# Variants of a minibinder against tRNA (cytidine(56)-2'-O)-methyltransferase

The surface of tRNA (cytidine(56)-2'-O)-methyltransferase covered by the binder spanned helices, strands and loops, and mixed acidic side chains with arginines and nonpolar patches. The binder was a helical miniprotein of 89 residues. All structures and outcomes were computed rather than measured, and real binding may differ.

Target sequence: MQDEPPVWVLRLGHRPGRDERMSTHVGLTARALGADRVIFAGSADGPRETVTDITERFGGPFDVEVRESYRPLLGGWDGRIVHLTMYGLPIEDCAPAIRTAHRSEPLLVVVGAEKVAGEVYDAADWNVGVTNQPHSEVASLAVFLDRLFEGRELDREWEEADRTVIPQERGKRVVKSDEPSTGERTERSE

Starting binder sequence: GRRYTPEMEEVLAEAYLIQYAYKLEFRPYLERLEPEERARTRRELGALKRAVTAELTRAPDVEALREAADRYARKYEEARRKLVALANR

Predicted starting complex, target first:
């Protein structure tokens, strides 16, 4: 979130051909729910392209990276590390402390990989279950980010958007930023 | 779940800020160490960070928070002095 310490999301263990949809949804969720960057560990060029394209069309700021190895990022992280894992302590036991640390420190939020090396658990300041039941890592990330930002992410403003969705009680409305802007706005659907 | 009073939040925030300041100060000294010594020192500092994080996260009241924060500030200062001495050899 702008004017707050950075929040980066790291997705471990991307498998080309297997994880394309999951990595893409992690990236889009990170973007939509207030994170500043997603990093895919593995050959995730497709997800990177998709999230980059969405950022260009619907705005940012948001950065997307692919890295071969997660280890330099974990070893060099100056802030706090939160690992989302069903084996971790319940989010209700950790969230207040995590929010307090985030007042002054960047956060690295680690998700993904069915098999996670013990070094990831050891590097994390908190291993957090959202929940302690098996389910989607995307759902874990979404709940965690909302608890971290306490709803501020839901009202985020977007920069450099080519398209802006205008909320409607019924139907769809999207406006494009490249319209001739001599006071006119009604180029599209309603 | 976990609840903090406003006083507990301020004590915790100050403790985290102090720890973060130490971590930033450690970085240039860690870079001076030989690779094996650097790895060992990083593991020791990681263990310190995990211990203080766990204790602060679970502290039952503001007095427990203050006592833990003070104890770990002294441990971080001791770690700083040891690291500086190693880096200057």
């Amino acid at each position: 979130m702008q004017d707050e310490p950075p929040v980066w999301v790291l997705r471990l263990g991307h498998r080309p051909g297997r994880d394309e949809r999951m990595s893409t949804h992690v990236g889009l969720t990170a973007r939509a729910l207030g994170a500043d960057r997603v990093i895919f560990a593995g050959s995730a060029d497709g997800p990177r392209e998709t999230v980059t394209d969405i950022t260009e069309r619907f705005g940012g700021p948001f950065d997307v990276e692919v890295r071969e190895s997660y280890r330099p990022l974990l070893g060099g992280w100056d802030g706090r590390i939160v690992h989302l894992t069903m084996y971790g302590l319940p989010i209700e036991d950790c969230a207040p402390a995590i929010r307090t640390a985030h007042r002054s420190e960047p956060l690295l939020v680690v998700v993904g990989a069915e098999k996670v090396a013990g070094e990831v658990y050891d590097a994390a300041d908190w291993n957090v279950g959202v929940t302690n039941q098996p389910h989607s890592e995307v759902a874990s990330l979404a709940v965690f980010l909302d608890r971290l930002f306490e709803g501020r992410e839901l009202d985020r403003e977007w920069e450099e958007a080519d398209r802006t969705v205008i909320p409607q009680e019924r139907g769809k409305r999207v406006v494009k930023s490249d319209e001739p802007s001599t006071g006119e706005r009604t180029e599209r659907s309603e | 779940g976990r609840r903090y009073t406003p006083e507990m939040e301020e004590v915790l925030a100050e403790a985290y800020l102090i720890q973060y300041a130490y971590k930033l100060e450690f970085r240039p000294y860690l870079e001076r160490l030989e690779p094996e010594e650097r790895a060992r020192t990083r593991r020791e500092l990681g263990a310190l960070k995990r211990a203080v994080t766990a204790e602060l996260t679970r502290a039952p009241d503001v007095e427990a928070l203050r006592e833990a924060a003070d104890r770990y500030a002294r441990k971080y200062e001791e770690a700083r002095r040891k690291l500086v001495a190693l880096a200057n050899r």

Each round changed the best binder so far, termed the parent.

## Round 1: K49->E + R50->V

The K49->E + R50->V variant was predicted to bind far more weakly than the parent. In helix 2, binder K49 had formed a salt bridge with target D125, while binder R50 grazed target D122. The variant could not be placed reliably. Charge reversal beside an aspartate was a plausible cause, although the changes were not separated.

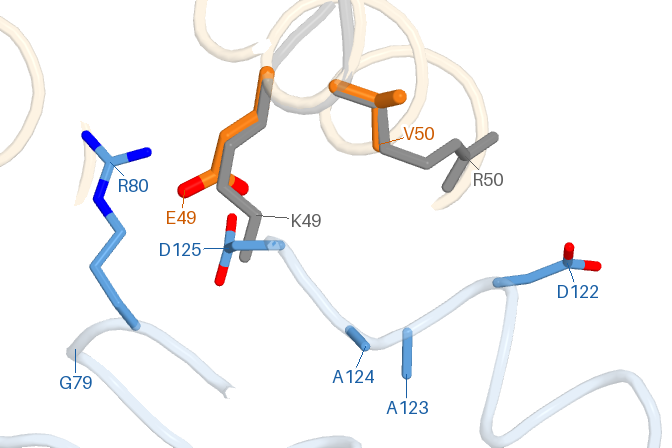
K49->E + R50->V laid onto the parent's pose near target G79, R80 and D122 to D125, with old side chains gray, new ones orange and target residues blue. The close-ups each come from a single predicted structure, whose polar contacts are dashed; the text goes by what most predictions agree on, which may be fewer bonds.

## Round 2: Q19->D

Against the parent, Q19->D was equivalent in predicted binding. In helix 1, the binder's hydrogen bond to target R80 became a salt bridge, but the new carboxylate lay near target E105. Attraction and repulsion may have cancelled, and Q19 stayed.

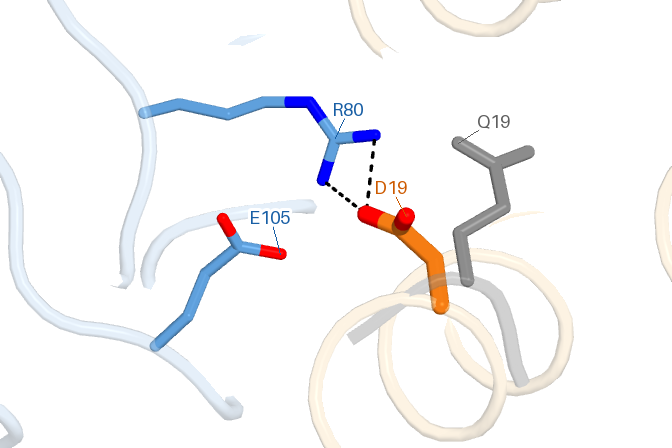
Q19->D with target R80 and E105.

## Round 3: E9->D + E10->D

With E9->D + E10->D, modelled binding deteriorated sharply. Both helix 1 glutamates had formed salt bridges with target R103, and the variant had no dependable pose. Aspartate keeps the charge but is one methylene shorter, so the pair may have lacked the necessary reach.

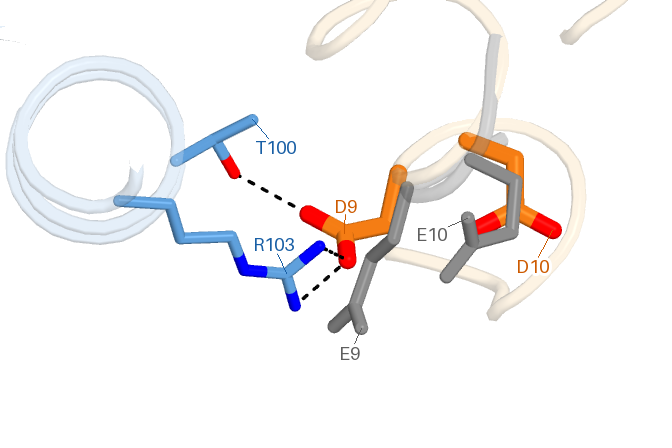
E9->D + E10->D with target T100 and R103.

## Round 4: N88->S

The N88->S variant was predicted to be neither stronger nor weaker than the parent and was not kept. Neither side chain at this helix 3 position engaged the target consistently. Elsewhere, binder R50 settled against target D122 without evident benefit.

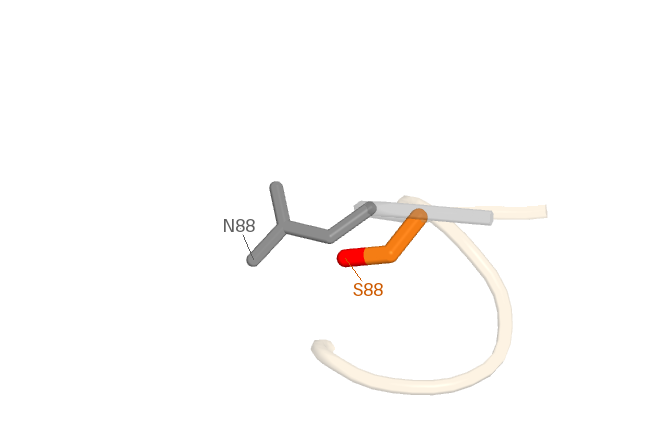
N88->S, with no target residue close enough to be drawn.

## Round 5: K23->R

Compared with the parent, K23->R gave far stronger predicted binding and was carried forward. The helix 1 lysine had only brushed target D78 and G79. Arginine formed a hydrogen bond to the backbone of target D78 and a salt bridge with target E105. Its broad guanidinium group can serve several acceptors at once, which probably outweighed the nearby positive charge of target R80.

The surrounding interface also filled in. Binder Y20 now rested on target G79, while binder K49 gained a hydrogen bond to that glycine's backbone and lay against target R80.

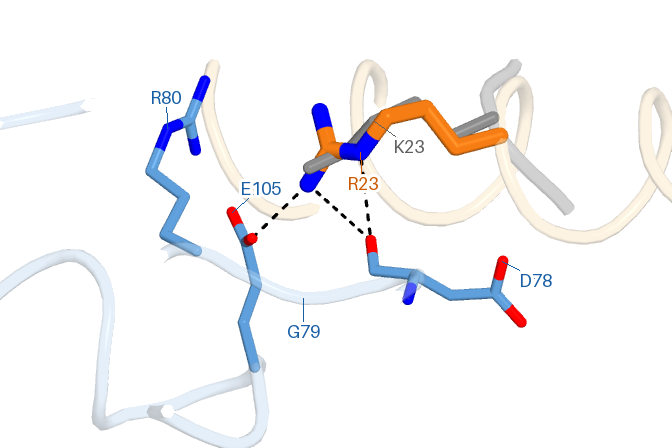
K23->R with target D78, G79, R80 and E105.

## Round 6: Y16->F

With Y16->F, modelled binding improved, and the variant became the parent. The helix 1 ring kept its contacts with target R80, T100 and A101 and now also met target W126. Removing the hydroxyl may have allowed a closer fit to the tryptophan or avoided the cost of burying a polar group.

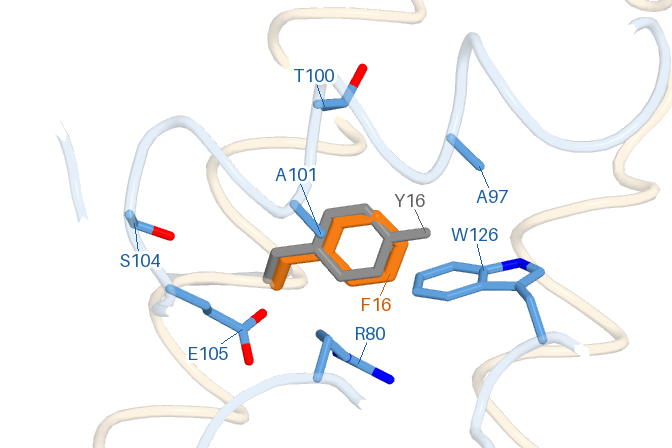
Y16->F with target residues including R80, T100, A101 and W126.

## Round 7: R23->Y

The R23->Y variant was expected to bind about as well as the parent, so R23 stayed. Tyrosine lay against target D78, giving up arginine's hydrogen bond and salt bridge. Contacts of binder A13 with target R103 and binder R27 with target G76 also lapsed. Ring packing and relief of repulsion from target R80 may have compensated.

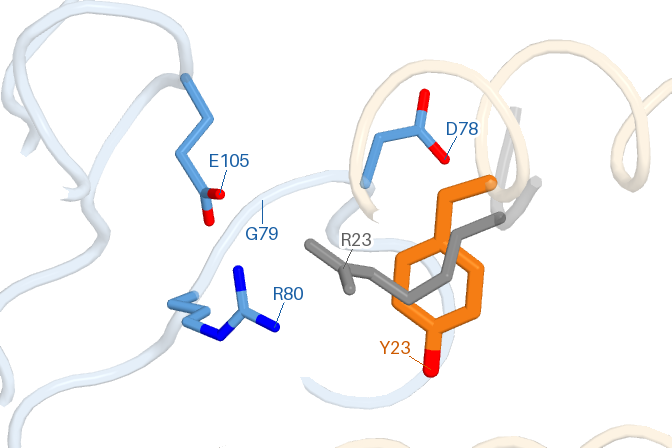
R23->Y with target D78, G79, R80 and E105.

## Round 8: E9->L + R58->F

Relative to the parent, E9->L + R58->F was equivalent in computed binding and was set aside. In this parent, binder E9 only skimmed target T100 and R103, and leucine was similarly peripheral. In helix 2, F58 reached target L89, whereas arginine had lacked a stable partner. Binder Y4, A13 and K49 lost packing against target A97, R103 and R80, respectively, possibly offsetting that gain.

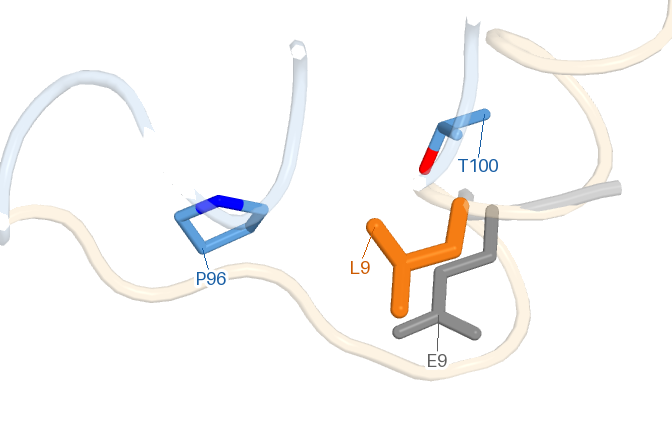
E9->L with target P96 and T100.

## Round 9: Y20->H + R23->N

With Y20->H + R23->N, predicted binding fell steeply. In helix 1, binder Y20 had covered target D78, G79, E105 and P106. Histidine engaged only E105, through packing and a hydrogen bond, and binder N23 kept none of arginine's contacts. Binder K49 also lost its packing against target D125 and sat near the like charge of target R80. The smaller side chains seemed unable to span these target loops, but their individual effects were unresolved.

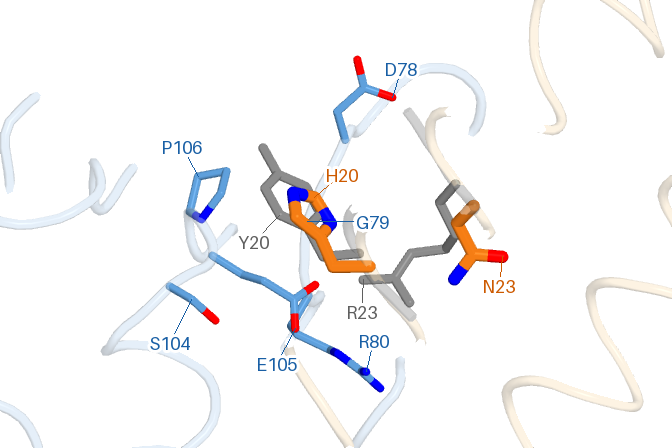
Y20->H + R23->N with target D78 to R80 and S104 to P106.

## Round 10: R50->L

The R50->L variant was modelled as neither stronger nor weaker than the parent and was not adopted. A hydrogen bond to the backbone of target D122 gave way to glancing contacts with target D122, A124 and D125. Binder L12, F16 and Q19 lost their links to target A97, W126 and R80, respectively. The contacts did not explain why these losses were tolerated.

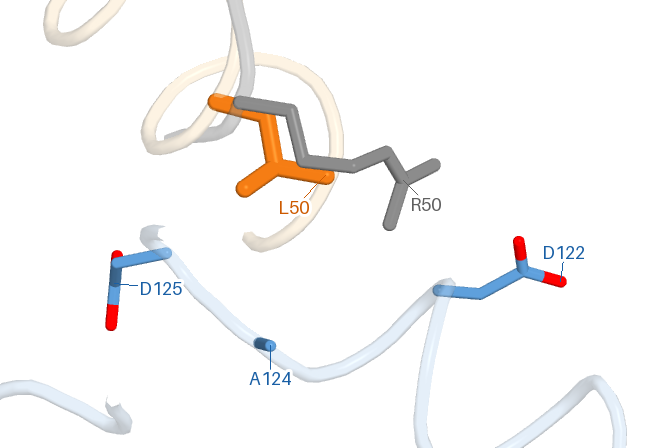
R50->L with target D122, A124 and D125.

## Round 11: R3->E + Q19->M

Against the parent, R3->E + Q19->M gave equivalent predicted binding, and neither change was kept. Binder position 3, in a loop, had no lasting target contact with either charge. Methionine removed the hydrogen bond from binder Q19 to target R80, suggesting that it was dispensable. Elsewhere, target R103 gained a salt bridge with binder E9 but lost contact with binder A13, and binder Y20 reached target S104.

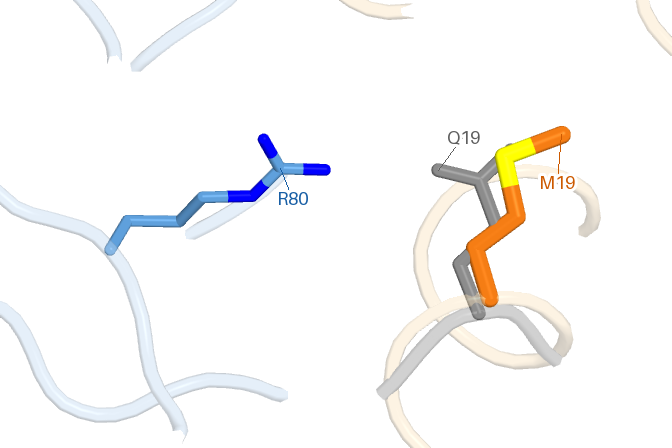
Q19->M with target R80.

## Round 12: V52->S + R58->F

With V52->S + R58->F, computed binding improved, and both helix 2 changes were carried forward. Neither original residue had held a steady target contact. Binder S52 lightly touched target R80, and binder F58 made a hydrophobic contact with target L89. Binder T53 gained a hydrogen bond to target D125 and binder E9 a salt bridge with target R103, while binder R27 left target G76.

Because R58->F had brought no net gain alongside E9->L, the outcome appeared to depend on the accompanying change. Neither substitution could be credited alone.

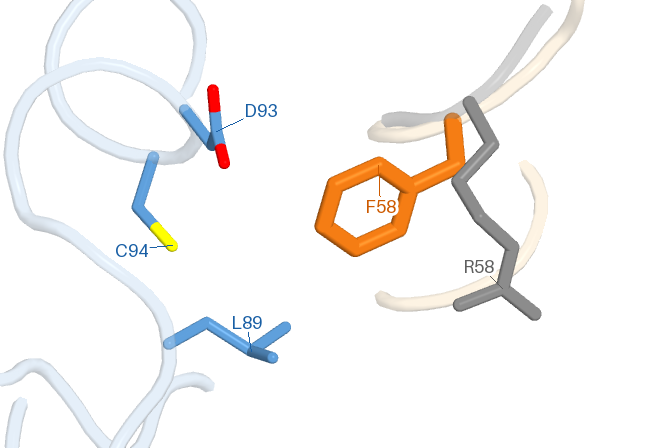
R58->F with target L89, D93 and C94.

## Round 13: L12->K + T53->E

The L12->K + T53->E variant was predicted to be a much weaker binder than the parent. In helix 1, binder L12 had rested on target A97 and T100. In helix 2, binder T53 had hydrogen-bonded to target R80 and D125 and fitted against target D125 and W126. No reliable pose emerged for the variant. A charge at a nonpolar contact, a larger acidic residue beside target D125, or both could have been responsible.

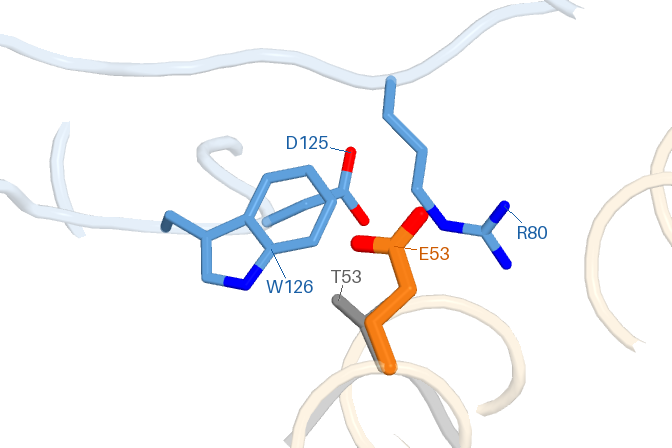
T53->E laid onto the parent's pose, with target R80, D125 and W126.

## Round 14: K49->F

Compared with the parent, K49->F was far weaker in modelled binding. Lysine had supplied a salt bridge to target D125, a hydrogen bond to the backbone of target G79 and packing against target R80. Phenylalanine sustained none of these. Amid other gains and losses, binder Y20 also parted from target G79 and P106. Consistent with round 1, this site seemed to need lysine's flexible, positively charged side chain.

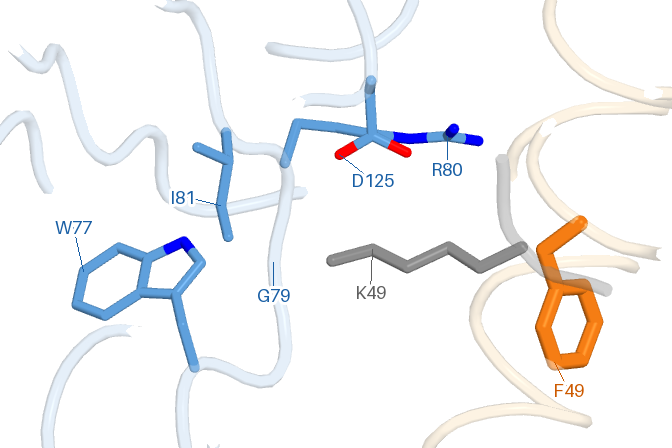
K49->F with target W77, G79, R80, I81 and D125.

## Round 15: E10->D

With E10->D, predicted binding held steady, and the parent was retained. The shorter side chain no longer reached target R103, and the salt bridge from binder E9 disappeared too. Those bridges therefore appeared dispensable in this parent. The large drop in round 3 may have involved binder D9, or an earlier interface with less support elsewhere.

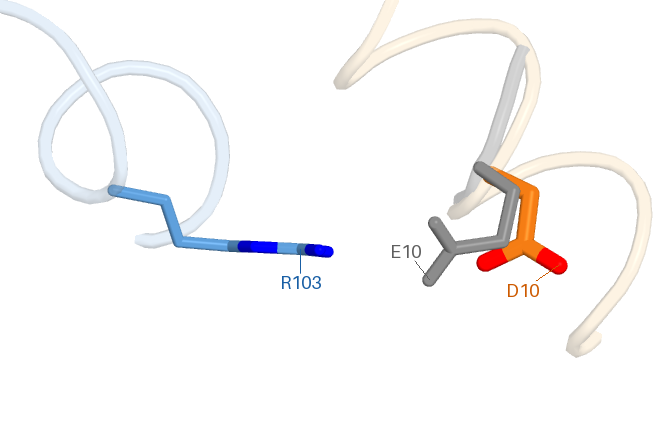
E10->D with target R103.

## Round 16: Y20->R

The Y20->R variant was expected to bind more weakly than the parent. Arginine formed a salt bridge with target E105 and a hydrogen bond to the backbone of target D78, but lacked tyrosine's packing against target D78, G79 and P106. Binder R23 lost its own bond to that backbone, and binder E9 and Q19 lost their polar contacts, although binder R27 gained contacts with target W77 and D78. The new arginine may have competed with binder R23 while sacrificing the ring's broad coverage.

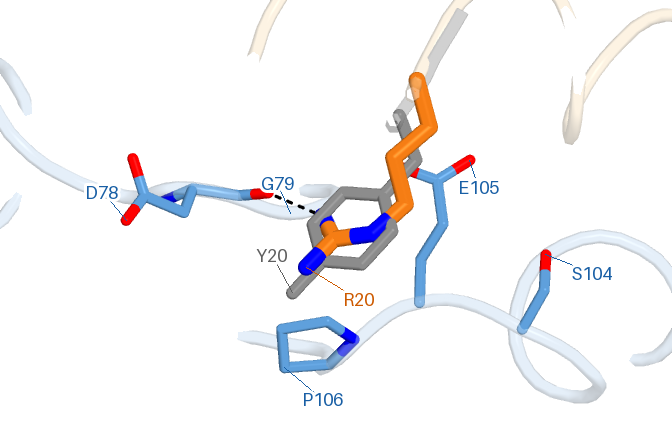
Y20->R with target D78, G79, S104, E105 and P106.

## Final design and target preferences

The best design came from round 12 and carried Y16->F + K23->R + V52->S + R58->F. Its interface was modelled with confidence, and its predicted binding was far stronger than that of the starting design.

Final binder sequence: GRRYTPEMEEVLAEAFLIQYAYRLEFRPYLERLEPEERARTRRELGALKRASTAELTFAPDVEALREAADRYARKYEEARRKLVALANR

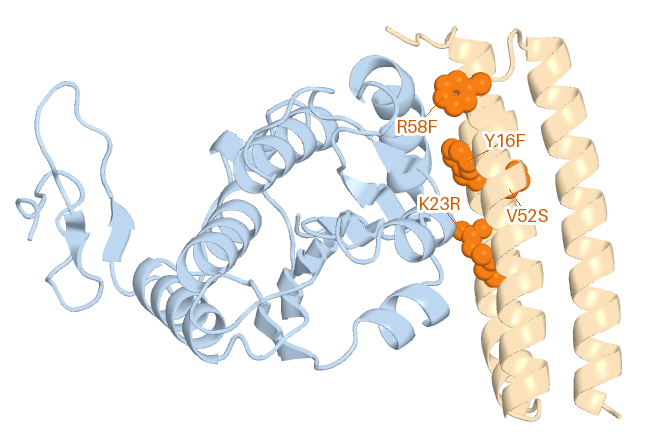
The whole final complex, with the target pale blue, the binder pale orange and side chains that differ from the start as orange spheres.

On binder helix 1, the predictions favored phenylalanine at position 16, against target R80, T100, A101 and W126, and tyrosine at position 20, across the loops bearing target D78 and E105. At binder position 23, arginine was much preferred to lysine, and tyrosine served about as well as arginine, so a large planar group may have mattered more than charge.

On helix 2, they favored lysine at position 49, facing target D125 and the backbone of target G79, and the combination of binder S52 with F58, whose ring met target L89. Keeping the binder's nonpolar L12 and small, polar T53 was supported only by a joint change.

Binder positions 3, 19, 50 and 88 each tolerated at least one substitution, as did positions 9 and 10 in separate rounds. The predictions argued against an aromatic or, probably, acidic residue at position 49 and against arginine at position 20. They also disfavored shrinking positions 20 and 23 together, charging positions 12 and 53 together and, at least in the starting design, shortening both glutamates that faced target R103.